Side-chain swaps in a nanobody against human neudesin

The target, the cytochrome b5 heme-binding domain of human neudesin: VRLFTEEELARYGGEEEDQPIYLAVKGVVFDVTSGKEFYGRGAPYNALTGKDSTRGVAKMSLDPADLTHDTTGLTAKELEALDEVF

The starting nanobody, numbered sequentially along the chain: EVQLLESGGGEVQPGGSLRLSCAASGFSLSEYDMHWYRQAPGKQREWVSTILQGGSIIYAESVKGRFTISRDNAKNTLYLQMSSLRAEDTAVYYCARVGPRRLLEPVWGQGTLVTVKP

Modelled complex:
Amino acid sequence: VRLFTEEELARYGGEEEDQPIYLAVKGVVFDVTSGKEFYGRGAPYNALTGKDSTRGVAKMSLDPADLTHDTTGLTAKELEALDEVF
Amino acid sequence: EVQLLESGGGEVQPGGSLRLSCAASGFSLSEYDMHWYRQAPGKQREWVSTILQGGSIIYAESVKGRFTISRDNAKNTLYLQMSSLRAEDTAVYYCARVGPRRLLEPVWGQGTLVTVKP
Repeated sequence: VRLFTEEELARYGGEEEDQPIYLAVKGVVFDVTSGKEFYGRGAPYNALTGKDSTRGVAKMSLDPADLTHDTTGLTAKELEALDEVF
Repeated sequence: EVQLLESGGGEVQPGGSLRLSCAASGFSLSEYDMHWYRQAPGKQREWVSTILQGGSIIYAESVKGRFTISRDNAKNTLYLQMSSLRAEDTAVYYCARVGPRRLLEPVWGQGTLVTVKP
């Protein structure tokens, strides 16, 4: 199991074409490199990459305030929806 | 079975308008983020616009102010209203269902061709 610091993970936000693209949900890192059309630079979900985006995924939100791991105030339905990732 | 079917493409003069439709079956559009993409000849497929499940809308900079994404939940259909069309908008346009809860499970339509002729 490879552990990423917040700083290490930030390197994989799709800015460099020869690097993989990662995002984390509930602390688990996912490789979304094959989905560059959706997660790469200039794509709609790029803002979720290079970080733990638990909140944004749970809420299906790209609002800047939701681009974080913080689950404060999430409804039971939103928390439950995170299971779909796994 | 989940399917997406685009229609409404055709030939148009510069400055003209077209409305594309994407009929969805097998799921409710209102429960997912929905997107338009396009692929010009010899180029990679590029993002055009997204309507998020919650209704928020985002556009690629190249189409902002000229294209409008919308959906009609009663007809389970996604739309792209295109206006002020330019030669560089010539492409096959695809609708797509993909979202971060199912990270890498896109559903694509077959595409509809838009040609902007001089």

All structures and effects on binding described here were computational predictions, not measurements.

1. The first candidate was S56R/P100M. In the binder, S56 in CDR2 had no steady partner, while P100 in CDR3 lay against target Y45, L48 and V57. The candidate was predicted to match the starting design, which remained the parent sequence. R56 formed a salt bridge with target D63, and M100 also reached target M60, S61 and L62. Losses elsewhere, including binder R101's backbone hydrogen bond to target V85, may have offset those gains.

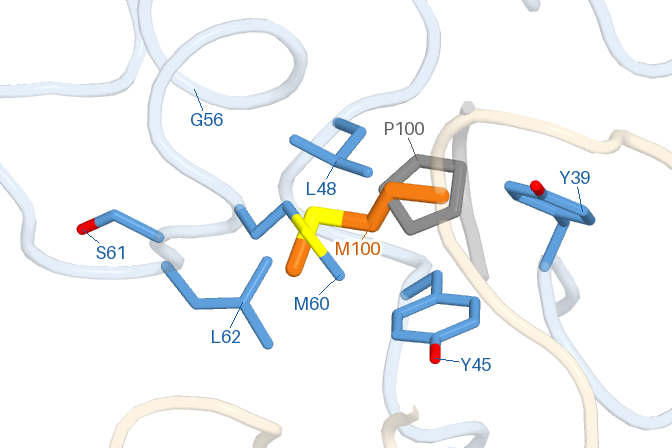
P100M near target Y45, L48, M60 and L62, with the old side chain gray, the new one orange and target residues blue. Each close-up shows one of several predicted models, with close polar atoms joined by dashes; some don't hold up in repeat predictions, and the text doesn't count them.

2. S56R/G99H paired the same CDR2 swap with a change at a CDR3 glycine that grazed target Y39 and Y45. Predicted binding was slightly worse, and neither swap was kept. R56 again found target D63 and H99 met target M60, but binder V98 lost its backbone hydrogen bond to target Y45, and P100 left target Y45 and L48. Replacing the flexible glycine probably reshaped the loop.

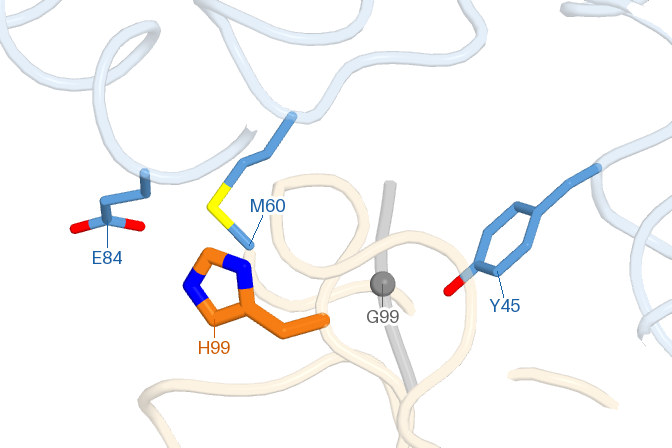
G99H with target Y45, M60 and E84.

3. G99I changed only that lightly engaged glycine. The variant was predicted to bind worse and was dropped. I99 found no steady partner, and target Y45 lost both its hydrogen bond to the binder's V98 backbone and its contact with P100. The branched side chain seemed to disturb the loop for little return.

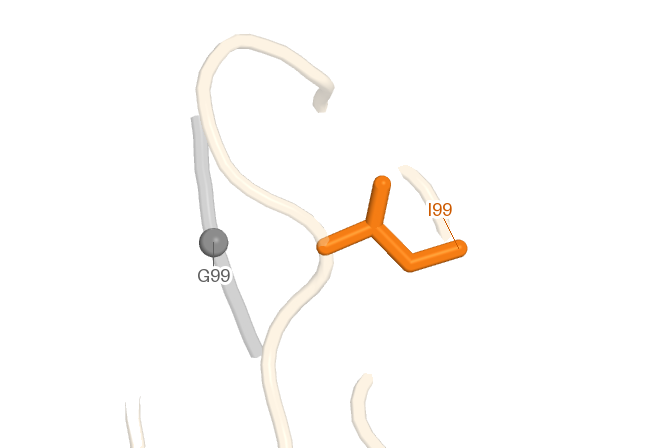
G99I, with the old binder laid onto the new pose and no target residue close enough to draw.

4. Next came D33L/H35W/L103D. Binder D33 and H35 in CDR1 both hydrogen-bonded to target Y45, and L103 in CDR3 nestled among target L23, F30, V32 and V85. With these swaps the modelled hold loosened greatly, and the parent sequence stayed. The binder could not be placed reliably, leaving no contacts to interpret. Disrupting the polar bonds and putting a charge into a hydrophobic patch were both plausible causes.

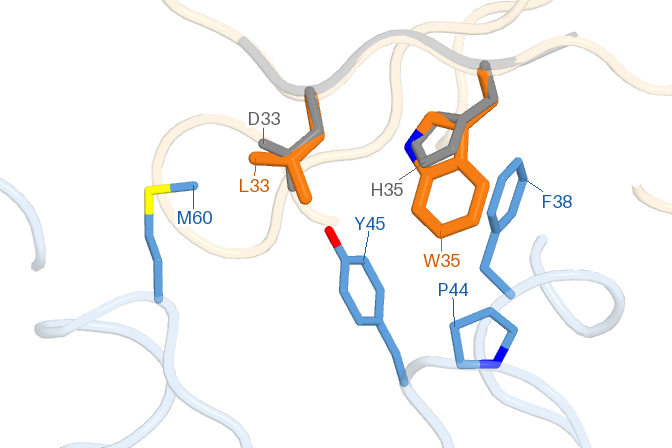
H35W and D33L with target F38, P44, Y45 and M60, the old binder laid onto the new pose.

5. D33F replaced just the aspartate that touched and hydrogen-bonded to target Y45. The predicted grip weakened, so D33 stayed. F33 lay against target Y45, M60 and L62, but binder L52 lost target L62, and P100 lost target Y45 and L48. The ring could not replace the hydrogen bond and probably crowded its neighbors.

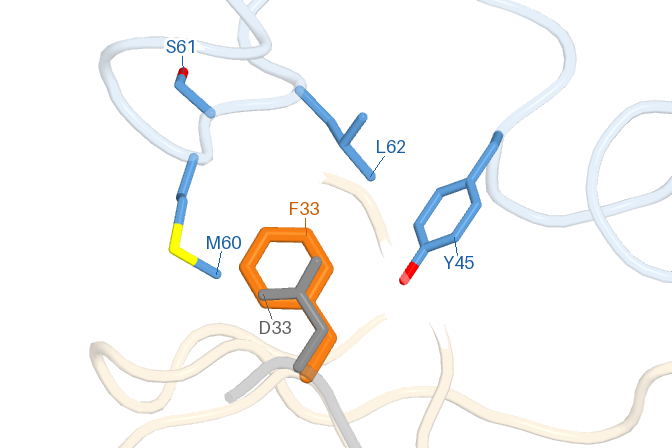
D33F with target Y45, M60, S61 and L62.

6. D33W/V98M/G99I changed three binder residues around target Y45, of which V98 also touched target F38. The parent sequence was predicted to remain the better binder and was retained. W33 spread across target Y45 and M60 through L62, M98 touched target F38, Y39 and Y45, and I99 reached target M60. Binder L52 and P100 again lost contacts, suggesting similar crowding, though no single swap could be blamed.

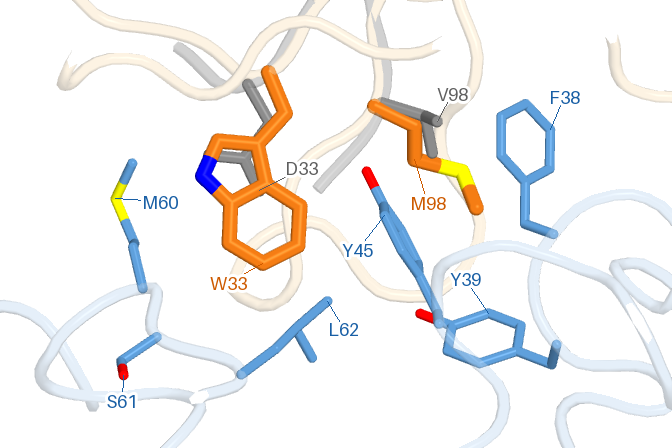
D33W and V98M with target F38, Y39, Y45, M60 and L62.

7. In S28A/I58L/P100M, binder S28 had no steady contact, I58 in CDR2 rested on target P44, and P100 faced target Y45, L48 and V57. Binding was computed to be about the same, and nothing was carried forward. A28 stayed unengaged, L58 only brushed target P44 and L62, and M100 traded target V57 for M60 through L62. Gains and losses apparently balanced.

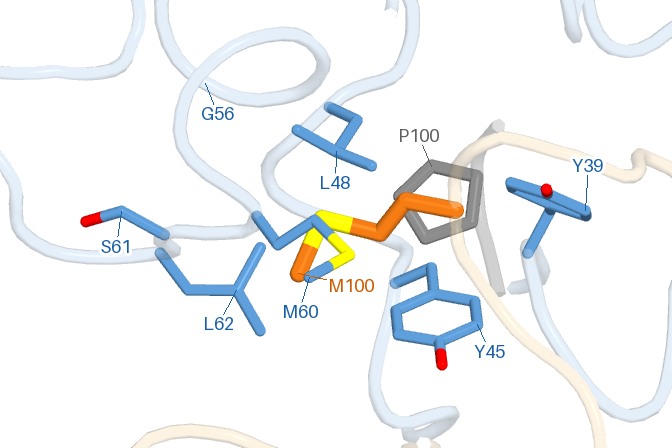
P100M with target Y45, L48, M60, S61 and L62.

8. I58F/R101I altered the contact with target P44 and a CDR3 arginine that hydrogen-bonded to the target backbone at V57, A58 and V85. This variant was predicted to bind far worse and was discarded. F58 had no steady partner, while I101 still touched target M60, A81 and E84 but made none of those bonds. Their loss may have mattered, but could not be separated from the effect of F58.

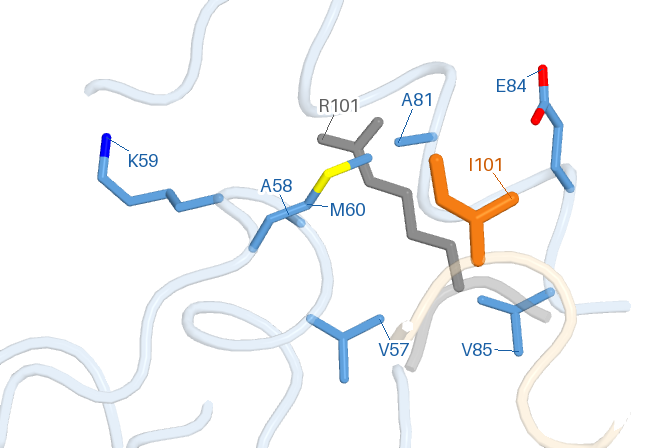
R101I with target V57, A58, M60, A81, E84 and V85.

9. V98M/R101V replaced the same arginine along with the valine beside target F38 and Y45. The modelled hold was about unchanged, and the parent sequence stayed. V101 lacked the arginine's hydrogen bonds, but M98 touched target F38, Y39 and Y45, and binder R102 gained a salt bridge to target E84. R101 thus appeared replaceable, perhaps because other contacts compensated.

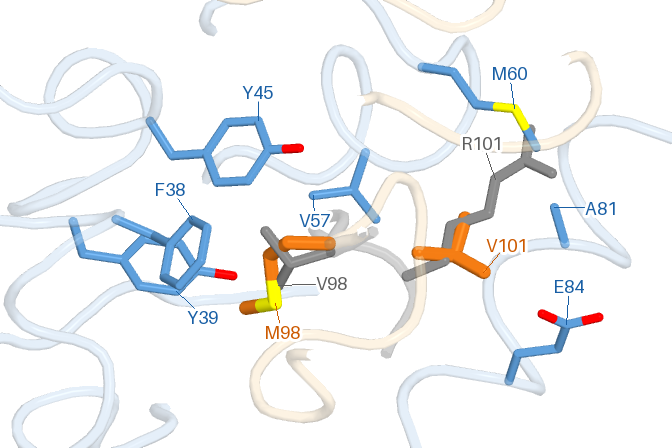
R101V and V98M with target F38, Y39, Y45, M60 and E84.

10. S56R/G99H/P106V revisited the unengaged serine and lightly engaged glycine, adding a swap at the CDR3 proline on target F38. The predicted grip tightened, and this became the parent sequence. R56 paired with target D63, H99 met target M60, and V106 remained on target F38, while P100 again left target Y45 and L48. Only P106V distinguished this from candidate 2, so it earned the credit in this background. Its unchanged partner did not explain why, though valine may have relaxed the loop's backbone.

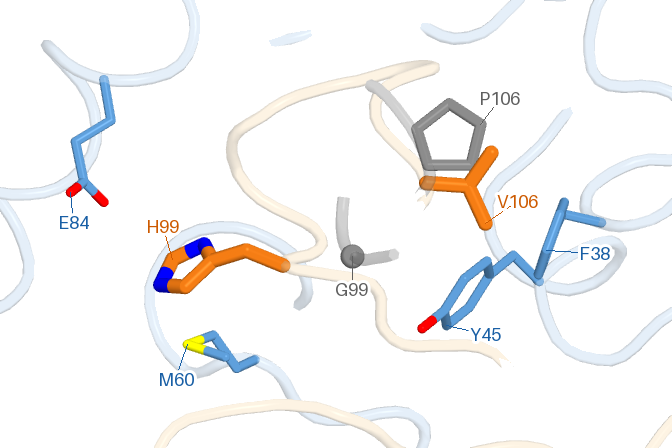
G99H and P106V with target F38, Y45, M60 and E84.

11. P100M was then tried alone, at a proline that now touched only target M60. The candidate was predicted to outperform the parent sequence and replaced it. M100 spanned target Y45, L48, M60 and L62, and binder R102 gained a salt bridge to target E84. The long, flexible side chain probably refilled the hydrophobic patch that proline had vacated. In the parent sequence of candidates 1 and 7, proline still occupied that patch, which may explain why they showed no gain.

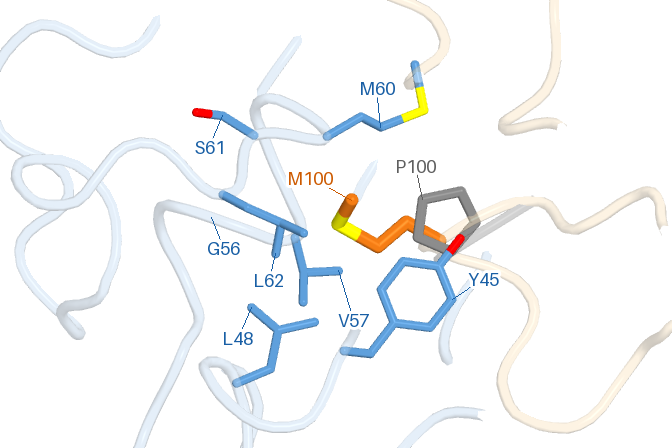
P100M with target Y45, L48, V57, M60 and L62.

12. Q53T/V106A shortened the binder side chains resting on target M60 and F38, respectively. Expected binding was about the same, and the swaps were not kept. Both new residues retained those partners, suggesting that neither contact needed the larger side chain.

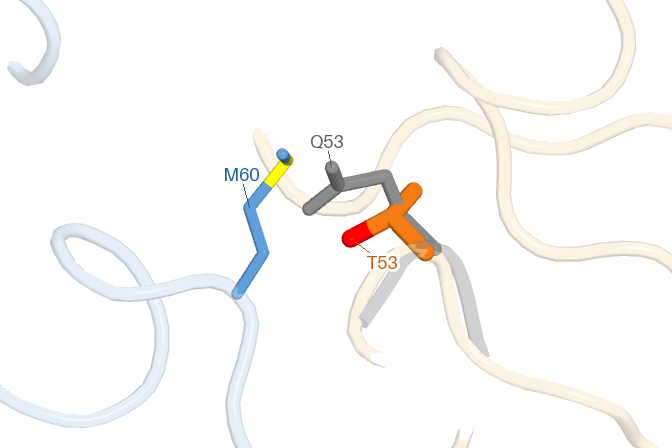
Q53T with target M60.

13. In R56Y/I58D/H99R, binder R56 had bonded to target D63 and the L62 backbone, I58 had touched target P44, and H99 target M60. The variant was predicted to bind about equally and was set aside. Y56 and D58 made no steady contacts, while R99 kept target M60 and formed a salt bridge with target E84. Either that bridge compensated, or the CDR2 contacts contributed little.

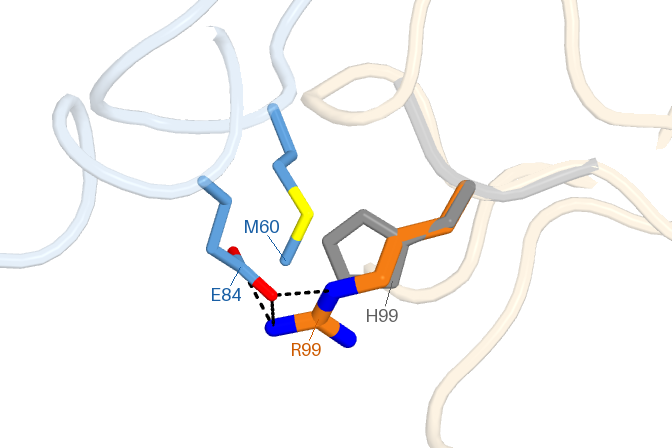
H99R with target M60 and E84.

14. R56V/I58L/H99N changed the same partners of target D63, P44 and M60. The computed hold stayed level, and the parent sequence was retained. V56 lost contact, L58 skimmed target L62, and N99 hydrogen-bonded to target E84, whose salt bridges to binder R101 and R102 disappeared. Those charge pairs looked dispensable, although binder L103's renewed contacts with target L23, V32 and Y39 may have helped.

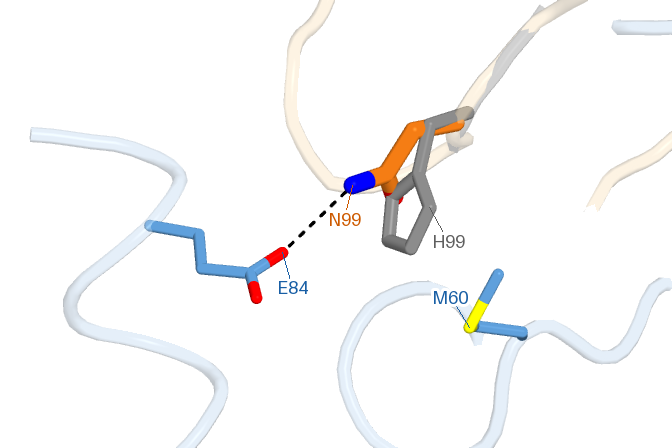
H99N with target M60 and E84.

15. Q53T/V98T/M100L involved binder Q53 on target M60, V98 on target F38 and Y45, and M100 in the patch around target L48. The predicted grip neither tightened nor loosened, so nothing was adopted. T53 kept its partner, and L100 held the patch except for target L62. T98 hydrogen-bonded to target Y45 as binder H35 lost its own bond there, plausibly an even exchange.

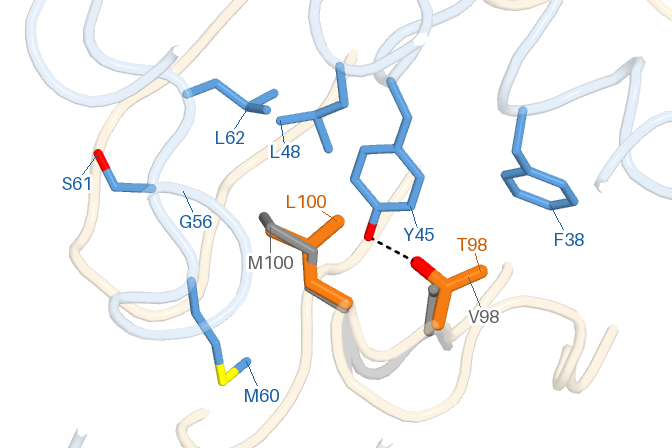
M100L and V98T with target F38, Y45, L48, M60 and L62.

16. I58L/V98T changed the isoleucine on target P44 and the valine on target F38 and Y45. The candidate was predicted to slightly outperform the parent sequence and was adopted. L58 made only glancing contacts, while T98, shaped like valine but bearing a hydroxyl, kept both aromatic partners and replaced binder H35 in bonding to target Y45. Binder M100 also reached target S61. Each swap had appeared in neutral combinations, so neither could claim the small gain alone.

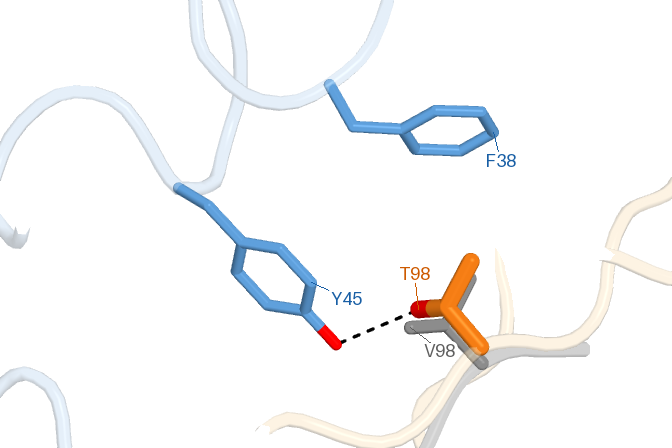
V98T with target F38 and Y45.

The best design, S56R/I58L/V98T/G99H/P100M/P106V, had a confidently modelled interface and was predicted to bind far better than the start: EVQLLESGGGEVQPGGSLRLSCAASGFSLSEYDMHWYRQAPGKQREWVSTILQGGRILYAESVKGRFTISRDNAKNTLYLQMSSLRAEDTAVYYCARTHMRRLLEVVWGQGTLVTVKP

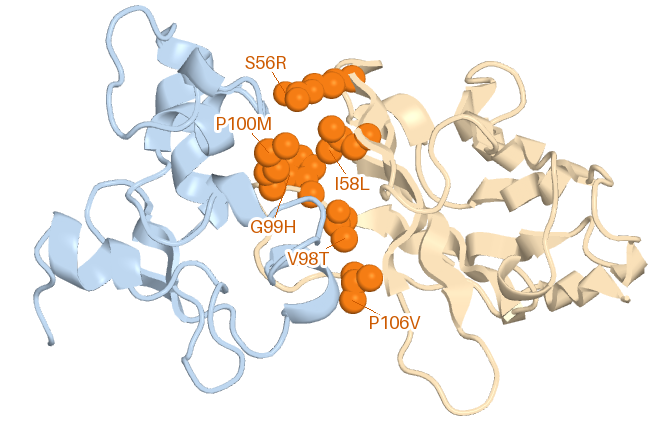
The final complex, with the target pale blue, the binder pale orange and side chains changed from the start as orange spheres.

The predictions favored a binder that covered target F38, Y45 and the neighboring hydrophobic surface, chiefly with CDR3. That meant a flexible hydrophobic residue such as methionine at binder position 100 once the loop had shifted, a small nonpolar residue instead of proline at 106, and threonine or valine at 98. Binder D33 remained a polar partner for target Y45, L103 covered target F30 and V85, and framework Y37 and W108, never varied, lay against target E37 and F38. Arginine was the safest choice at binder position 101, while 53, 56 and 58 tolerated several substitutions. The predictions disfavored aromatic bulk at 33 and isoleucine at 99, and most strongly the combinations D33L/H35W/L103D and I58F/R101I.